Shaping a nanobody against an HPr domain-containing protein

Let's begin with the surface our nanobody is to cover. On this HPr domain-containing protein, a stretch of beta strand lies beside short helical segments, and together they present a mixture of hydrophobic, polar and charged groups.

Here is the target: MKTVQISLNSIDKVKSFVNAISQFEFDFDLISGRYVIDAKSIMGIFSLDLSKPIDLAIHAESEVDEIMEALKPYLV

And here is the starting nanobody: QLQLVESGGGLVQAGGSLRLSCTASGSILDEGWFRQGPGKEREFVAYINLNGDITYYADSVKGRFTISRDNAKNTLYLQMNSLKSEDTAVYYCAAIYGPERPKDVWGKGTRVTVSS

Structure prediction before any mutation:
């Protein structure tokens, strides 16, 4: 498991982020305080405080370089 | 078993108004409207939190569309004014459900056609 910090502070970023990670079959979780949200759930993302960076837990066993490349626009 | 049912779609002339409703079969948290136009991907329209005090709108609908909810009736509304032909789409209600890892729940959609 790898954790990175991302910014999803616009509607366009939320949409593109979900599209980007949905191409991978691994699980992704957003962690905000004590809440753990499926990062592929666009409605779940909107329930978080998007004005602040959010922790993303990546449960990938392979394709890590590809995932990190896809995440570059959102990394903090 | 949670179900979302949209209603209120139909044919309307440009410049007209429609109000969409979405009724949930049980209590839900945050809600939103999405739409999918012909040959396009599904796009975000509007979001409202559980308390109704936080809303987001897509730039294309700001000032024309208003999202609201009535928690006593488990009903979400979208008031659509000053409709344009570009607003033609199937409109989907979406909501968050689940105690630990909330997941999206989607309705079947209601068609809105705006004639010029």
């Amino acid at each position: 498991m790898k954790t990175v910090q991302i910014s999803l502070n616009s509607i366009d970023k939320v949409k593109s982020f979900v599209n980007a990670i949905s191409q991978f079959e691994f699980d992704f979780d957003l962690i905000s305080g004590r809440y753990v949200i499926d990062a592929k759930s666009i409605m779940g993302i909107f329930s978080l405080d998007l004005s602040k960076p959010i922790d993303l837990a990546i449960h990938a066993e392979s394709e890590v370089d590809e995932i990190m490349e896809a995440l570059k626009p959102y990394l903090v | 078993q949670l179900q979302l049912v949209e209603s209120g779609g139909g044919l309307v002339q440009a410049g007209g108004s429609l109000r969409l409703s979405c009724t949930a079969s049980g209590s839900i948290l945050d809600e939103g409207w999405f739409r999918q136009g012909p040959g396009k991907e599904r796009e975000f329209v509007a979001y409202i939190n559980l308390n109704g005090d936080i809303t987001y709108y897509a730039d294309s609908v700001k000032g024309r569309f208003t999202i609201s909810r009535d928690n006593a009736k488990n009903t979400l509304y979208l008031q659509m004014n000053s409709l344009k032909s570009e607003d033609t789409a199937v409109y989907y209600c979406a909501a968050i459900y689940g105690p630990e890892r909330p997941k999206d729940v989607w309705g079947k959609g209601t068609r809105v056609t705006v004639s010029s």

Every structure and effect we discuss is a model's prediction, untested by experiment. Numbering runs sequentially along each chain, without an antibody scheme. Each design is made from the best so far, which I call the baseline. At the outset, the nanobody cannot be placed on the target with confidence.

We start with A to L at position 94, at the base of the binder's third loop, CDR3. Predicted affinity falls. Neither version has a dependable binding position, so contacts cannot tell us why, and we keep alanine.

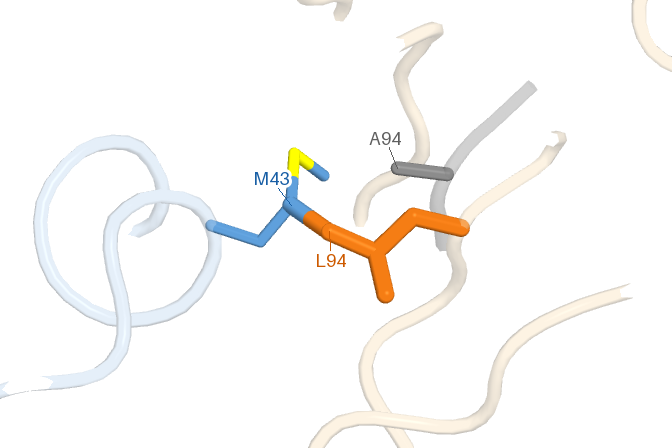
A to L at position 94 beside target M43, with the old side chain gray, the new one orange and the target residue blue. Each close-up shows one of several predicted models, with close polar atoms joined by dashes; the description keeps to bonds found in a majority of the models.

Next come Y to K at position 56, just after CDR2, and A to M at position 95, at the start of CDR3. The predicted effect is negative. Again we have no reliable interface to read, and the starting sequence remains the baseline.

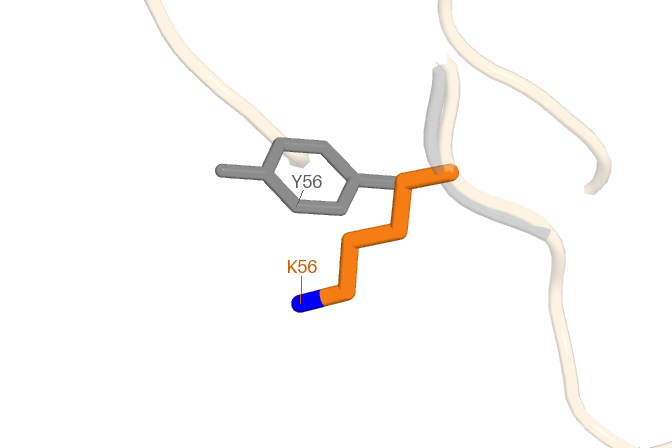
Y to K at position 56, with the old binder laid onto the new pose.

Now take D to S at position 30, in CDR1. Predicted affinity rises. The nanobody settles into a definite position, with S30 just grazing target M43 and S47. Such light contact suggests that removing a charge or some bulk matters more here than any new bond. We carry S30 forward.

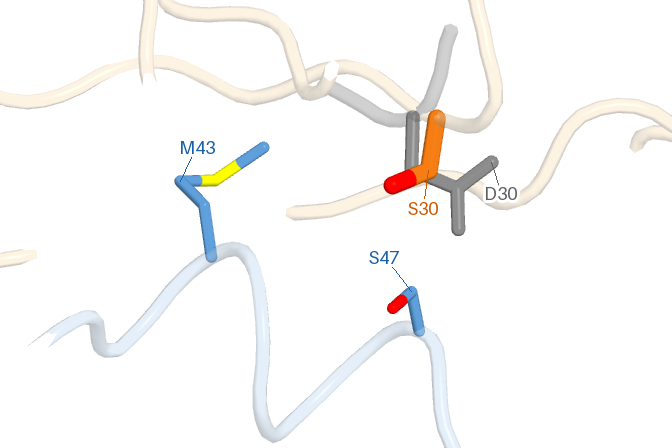
D to S at position 30, with target M43 and S47.

On that baseline we try Y to R at position 56 and E to R at position 100, in CDR3. Predicted binding is weaker. In the baseline, Y56 rests against target I11 and F46, while the backbone of E100 hydrogen-bonds to that of target V36. With the arginines, placement becomes uncertain. A charge may suit that hydrophobic patch poorly, but either change could be responsible.

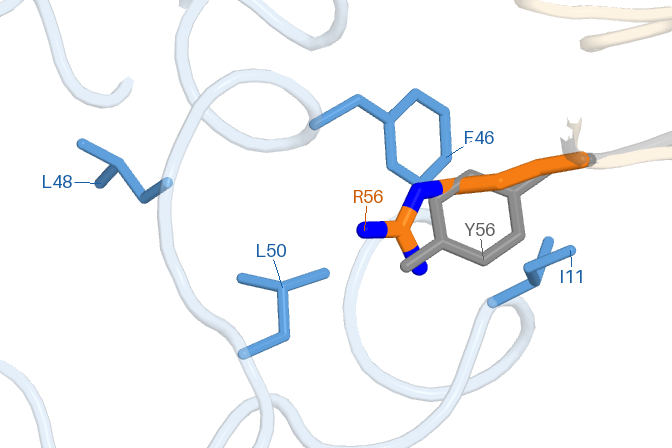
Y to R at position 56, with target I11, F46, L48 and L50.

With E to D at position 31, in CDR1, and R to K at position 101, in CDR3, predicted affinity decreases. Baseline E31 only brushes target M43, whereas R101 forms a salt bridge with target D29 and leans on target V36. Both charges are preserved, yet the model loses its confidence in the complex, so side-chain reach or shape probably matters.

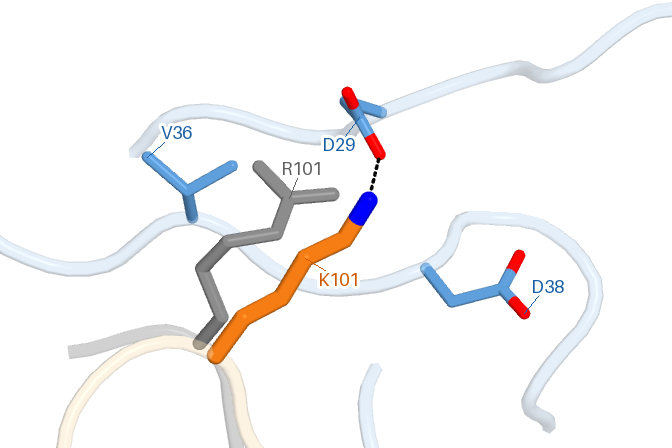
R to K at position 101, with target D29, V36 and D38.

What about Y to W at position 56, by itself? The predicted effect is negative. Tyrosine's contact with target I11 and F46 gives way to an unsettled complex. Tryptophan is aromatic too, but its double ring may not fit the same space.

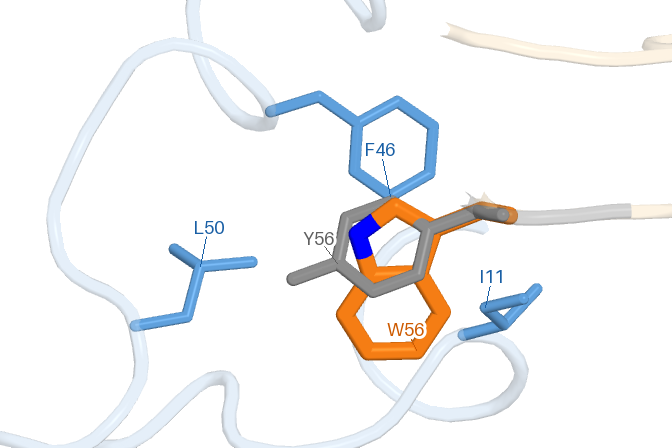
Y to W at position 56, with target I11, F46 and L50.

The next design combines E to M at position 31 with P to E at position 99, in CDR3, and predicted affinity increases. Before and after, position 31 skims target M43 and position 99 skims target Y35. Nearby, binder E100 gains contact with target R34, while R101 loses its salt bridge to target D29 and P102 leaves target Y35. These exchanges do not clearly explain the gain. Both changes join the baseline.

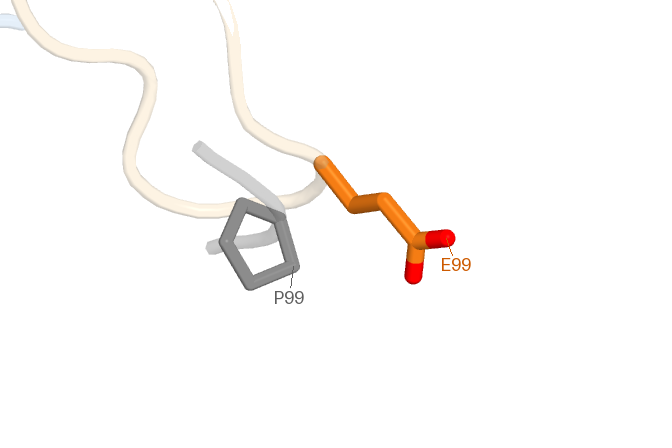
P to E at position 99 of the binder.

Within CDR3, we now make I to V at position 96 and E to D at position 100. Predicted affinity falls. I96 sits against target G44, while valine meets target M43 instead. D100 keeps the backbone bond to target V36 and forms a salt bridge with target R34, and binder R101 regains its bridge to target D29. Why is that not enough? Perhaps the altered packing costs more than the charge pairs, which compete with water, can repay.

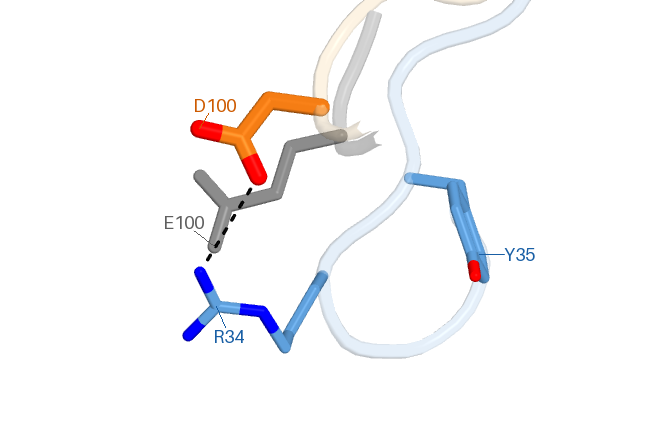
E to D at position 100, with target R34 and Y35.

For E to G at position 100 with D to E at position 104, later in CDR3, predicted binding is weaker. Glycine retains the backbone bond to target V36 but gives up contact with target R34. E104 still hydrogen-bonds to target S41 and also reaches target M43. Binder R101 and P102 even recover their contacts with target D29 and Y35. Glycine's flexibility may outweigh those gains, though this pair cannot establish that.

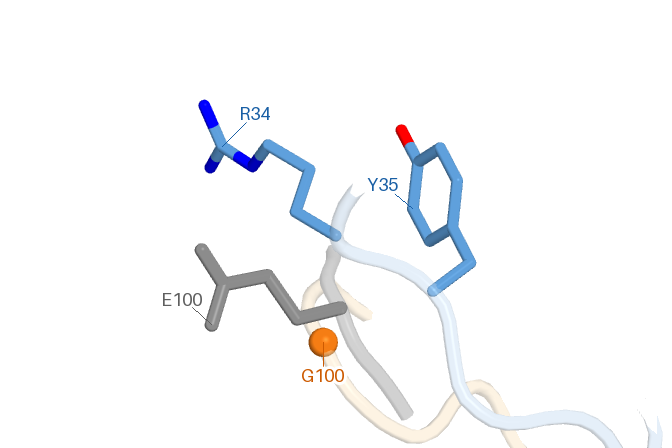
E to G at position 100, with target R34 and Y35.

Consider S to G at position 30 together with A to L at position 95. Predicted affinity decreases. Position 30 loses its faint contact with target S47, and leucine, like alanine, hardly meets target M43. Binder L29 gains contact with target Y35 and S47, and P102 with target Y35, while E100 parts from target R34. The interface shifts without revealing a clear cause.

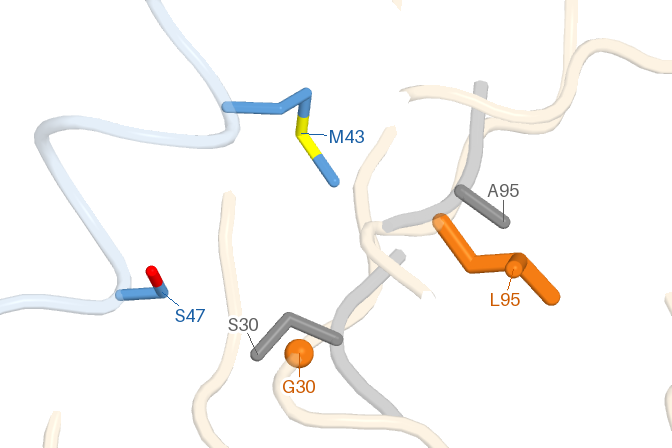
S to G at position 30 and A to L at position 95, with target M43 and S47.

We return to Y to W at position 56, now with M31 and E99 in the baseline. Predicted affinity falls sharply. Where tyrosine lies against target I11 and F46, tryptophan again leaves no trustworthy arrangement, so the preference holds in both backgrounds.

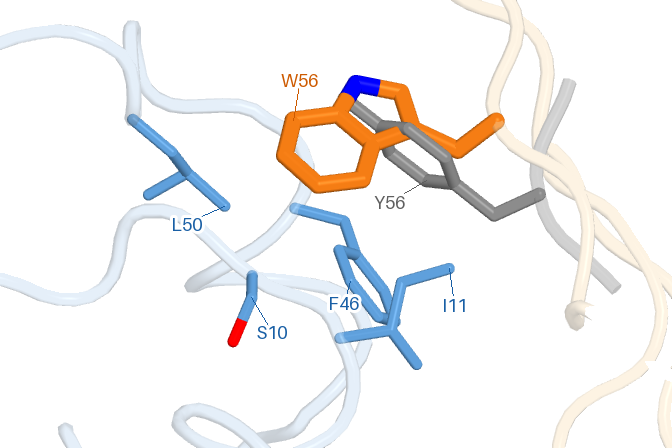
Y to W at position 56, with target S10, I11, F46 and L50.

Next are G to Y at position 32, at the end of CDR1, and P to T at position 102, in CDR3. The predicted effect is strongly negative. G32 lies just within reach of target M43 and P102 rests on target I37, but the new design has no settled position. A ring replacing glycine could crowd the interface, or losing proline could loosen the loop.

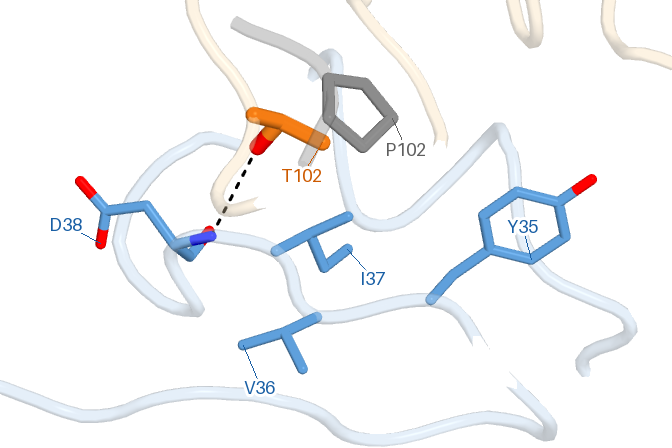
P to T at position 102, with target Y35, V36, I37 and D38.

With Y to K at position 56 as the sole change, predicted binding is much weaker. The ring covering target I11 and F46 is gone, and so is a reliable placement. A flexible, charged chain is presumably a poor partner for those nonpolar side chains.

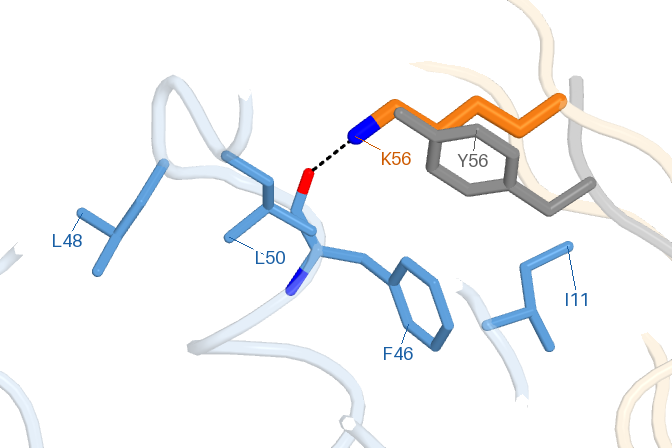
Y to K at position 56, with target I11, F46, L48 and L50.

And Y to F at position 56? Predicted affinity decreases steeply. Phenylalanine keeps the ring that meets target I11 and F46, yet the complex becomes uncertain. This points to a role for tyrosine's hydroxyl, although the contacts show no hydrogen bond to explain it. Being aromatic is apparently insufficient here.

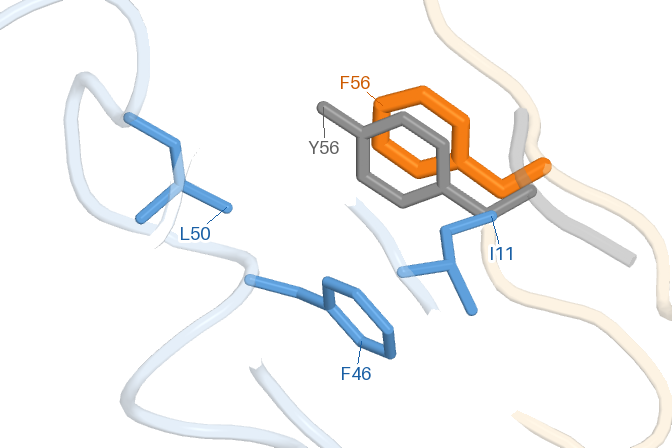
Y to F at position 56, with target I11, F46 and L50.

Back in CDR3, we pair E to W at position 99 with D to L at position 104. Predicted affinity falls a long way. E99 has only glancing contact with target Y35, but D104 hydrogen-bonds to target S41, which a leucine side chain cannot do. That loss may help explain why the design no longer docks convincingly, though the bulky tryptophan could contribute.

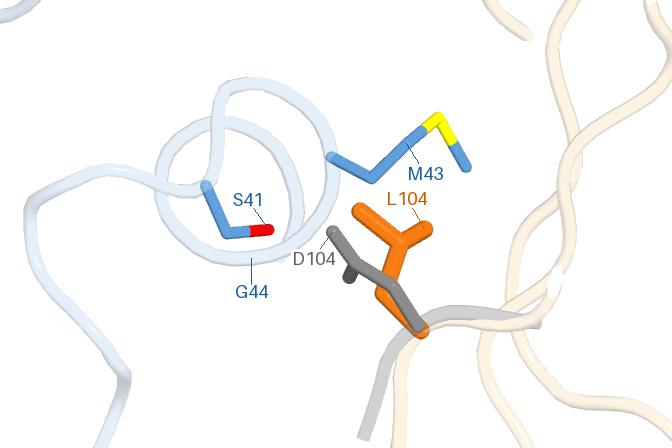
D to L at position 104, laid onto the earlier design's pose, with target S41, M43 and G44.

In the same loop, we make P to L at position 102 and K to Y at position 103. Predicted binding is much stronger. Proline contacts target I37, whereas leucine lies against both target Y35 and I37 and adds a backbone hydrogen bond to target V36. Proline lacks a backbone NH, so replacing it plausibly lets the loop pair more fully with the target's strand.

Position 103 makes no lasting target contact either way, though we cannot exclude an indirect contribution. Elsewhere, binder S30 gains a hydrogen bond to target S47, R101 trades contact with target V36 for the salt bridge to target D29, and E100 leaves target R34. We carry both changes forward.

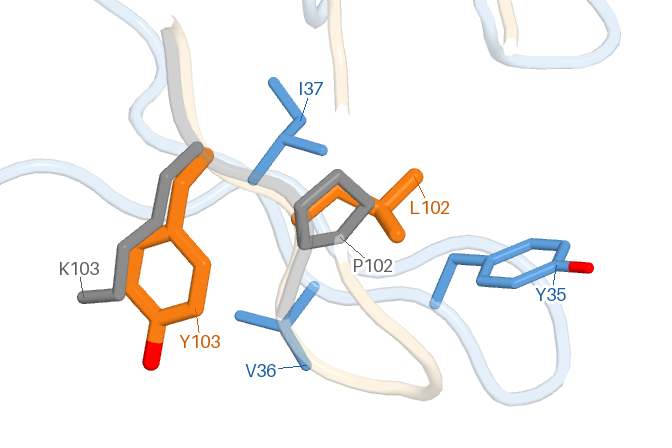
P to L at position 102 and K to Y at position 103, with target Y35, V36 and I37.

From here we try E to V at position 100 and D to L at position 104. The predicted effect is large and negative. Valine preserves the backbone bond to target V36, and binder R101 regains contact with that residue. Leucine exchanges the hydrogen bond to target S41 for packing against target M43. Both designs containing L104 fare badly, suggesting that the polar bond matters, although neither isolates it.

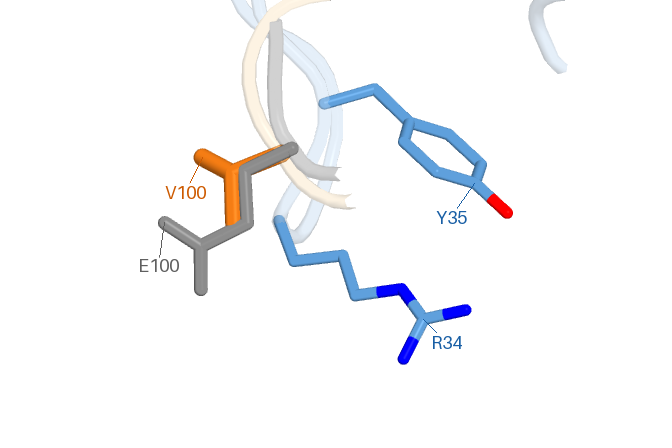
E to V at position 100, with target R34 and Y35.

Now take Y to M at position 47, just before CDR2, with A to I at position 95. Predicted affinity decreases greatly. Binder Y47 nestles against target M43 and F46 and hydrogen-bonds to the latter's backbone, while A95 scarcely reaches target M43. The new design cannot be placed reliably. Methionine offers neither ring nor hydroxyl, and branched isoleucine may also disturb the base of CDR3.

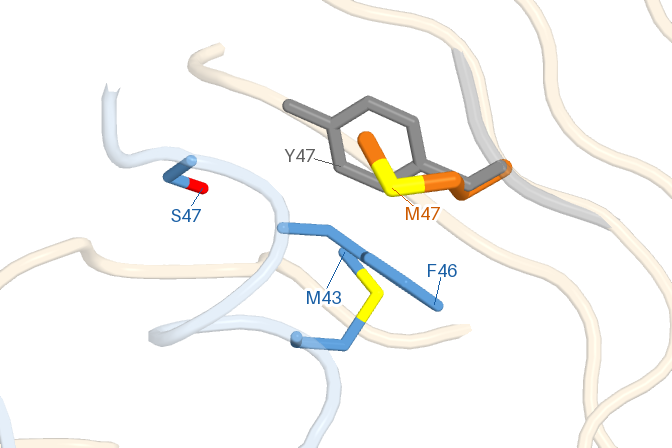
Y to M at position 47, laid onto the earlier design's pose, with target M43, F46 and S47.

With S to D at position 30 and L to G at position 102, predicted affinity falls. Aspartate loses serine's hydrogen bond to target S47 and merely brushes target M43, F46 and S47. Glycine keeps the backbone bond to target V36 but cannot cover target Y35 and I37. Either loss could account for the result, despite binder R101 regaining contact with target V36.

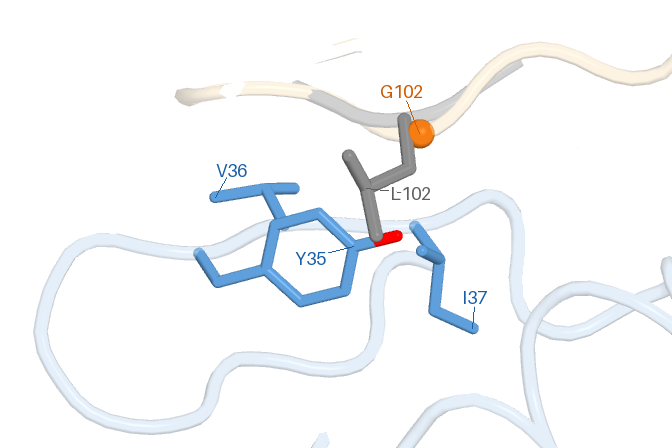
L to G at position 102, with target Y35, V36 and I37.

The best design therefore carries S30, M31, E99, L102 and Y103. Its predicted binding is much stronger than at the start, and its interface is modelled with confidence.

Here is its sequence: QLQLVESGGGLVQAGGSLRLSCTASGSILSMGWFRQGPGKEREFVAYINLNGDITYYADSVKGRFTISRDNAKNTLYLQMNSLKSEDTAVYYCAAIYGEERLYDVWGKGTRVTVSS

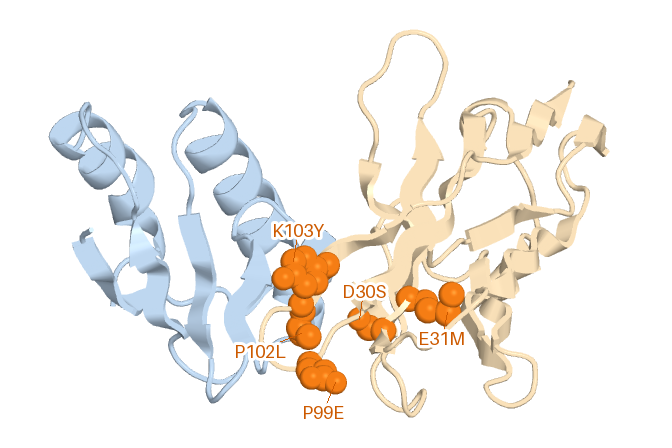
The whole final complex, with the target pale blue, the binder pale orange and the side chains that differ from the start as orange spheres.

So what does this target want from a binder? Over its helices, the predictions favor a hydrophobic cover. Binder F34 meets target I42 and M43, F44 meets target F46, and A94 and I96 close around target M43. Tyrosine at binder position 47 supplies both packing and a hydrogen bond, and tyrosine at 56, over target I11 and F46, outperforms every replacement tried.

Along the strand, the predictions favor backbone pairing from binder positions 100 and 102 to target V36, with leucine at 102 covering target Y35 and I37. Around these sit the binder's polar contacts: a small, neutral S30 for target S47, R101 for target D29, and D104 for target S41. Binder D59 remains near the like-charged target D12, a possible repulsion that no design tests.

Finally, the predictions argue against aspartate at binder position 30 and against replacing Y56. With less certainty, since the changes come in pairs, they also disfavor bulk at 32 or 95, glycine at 100 or 102, and a hydrophobic side chain at 104.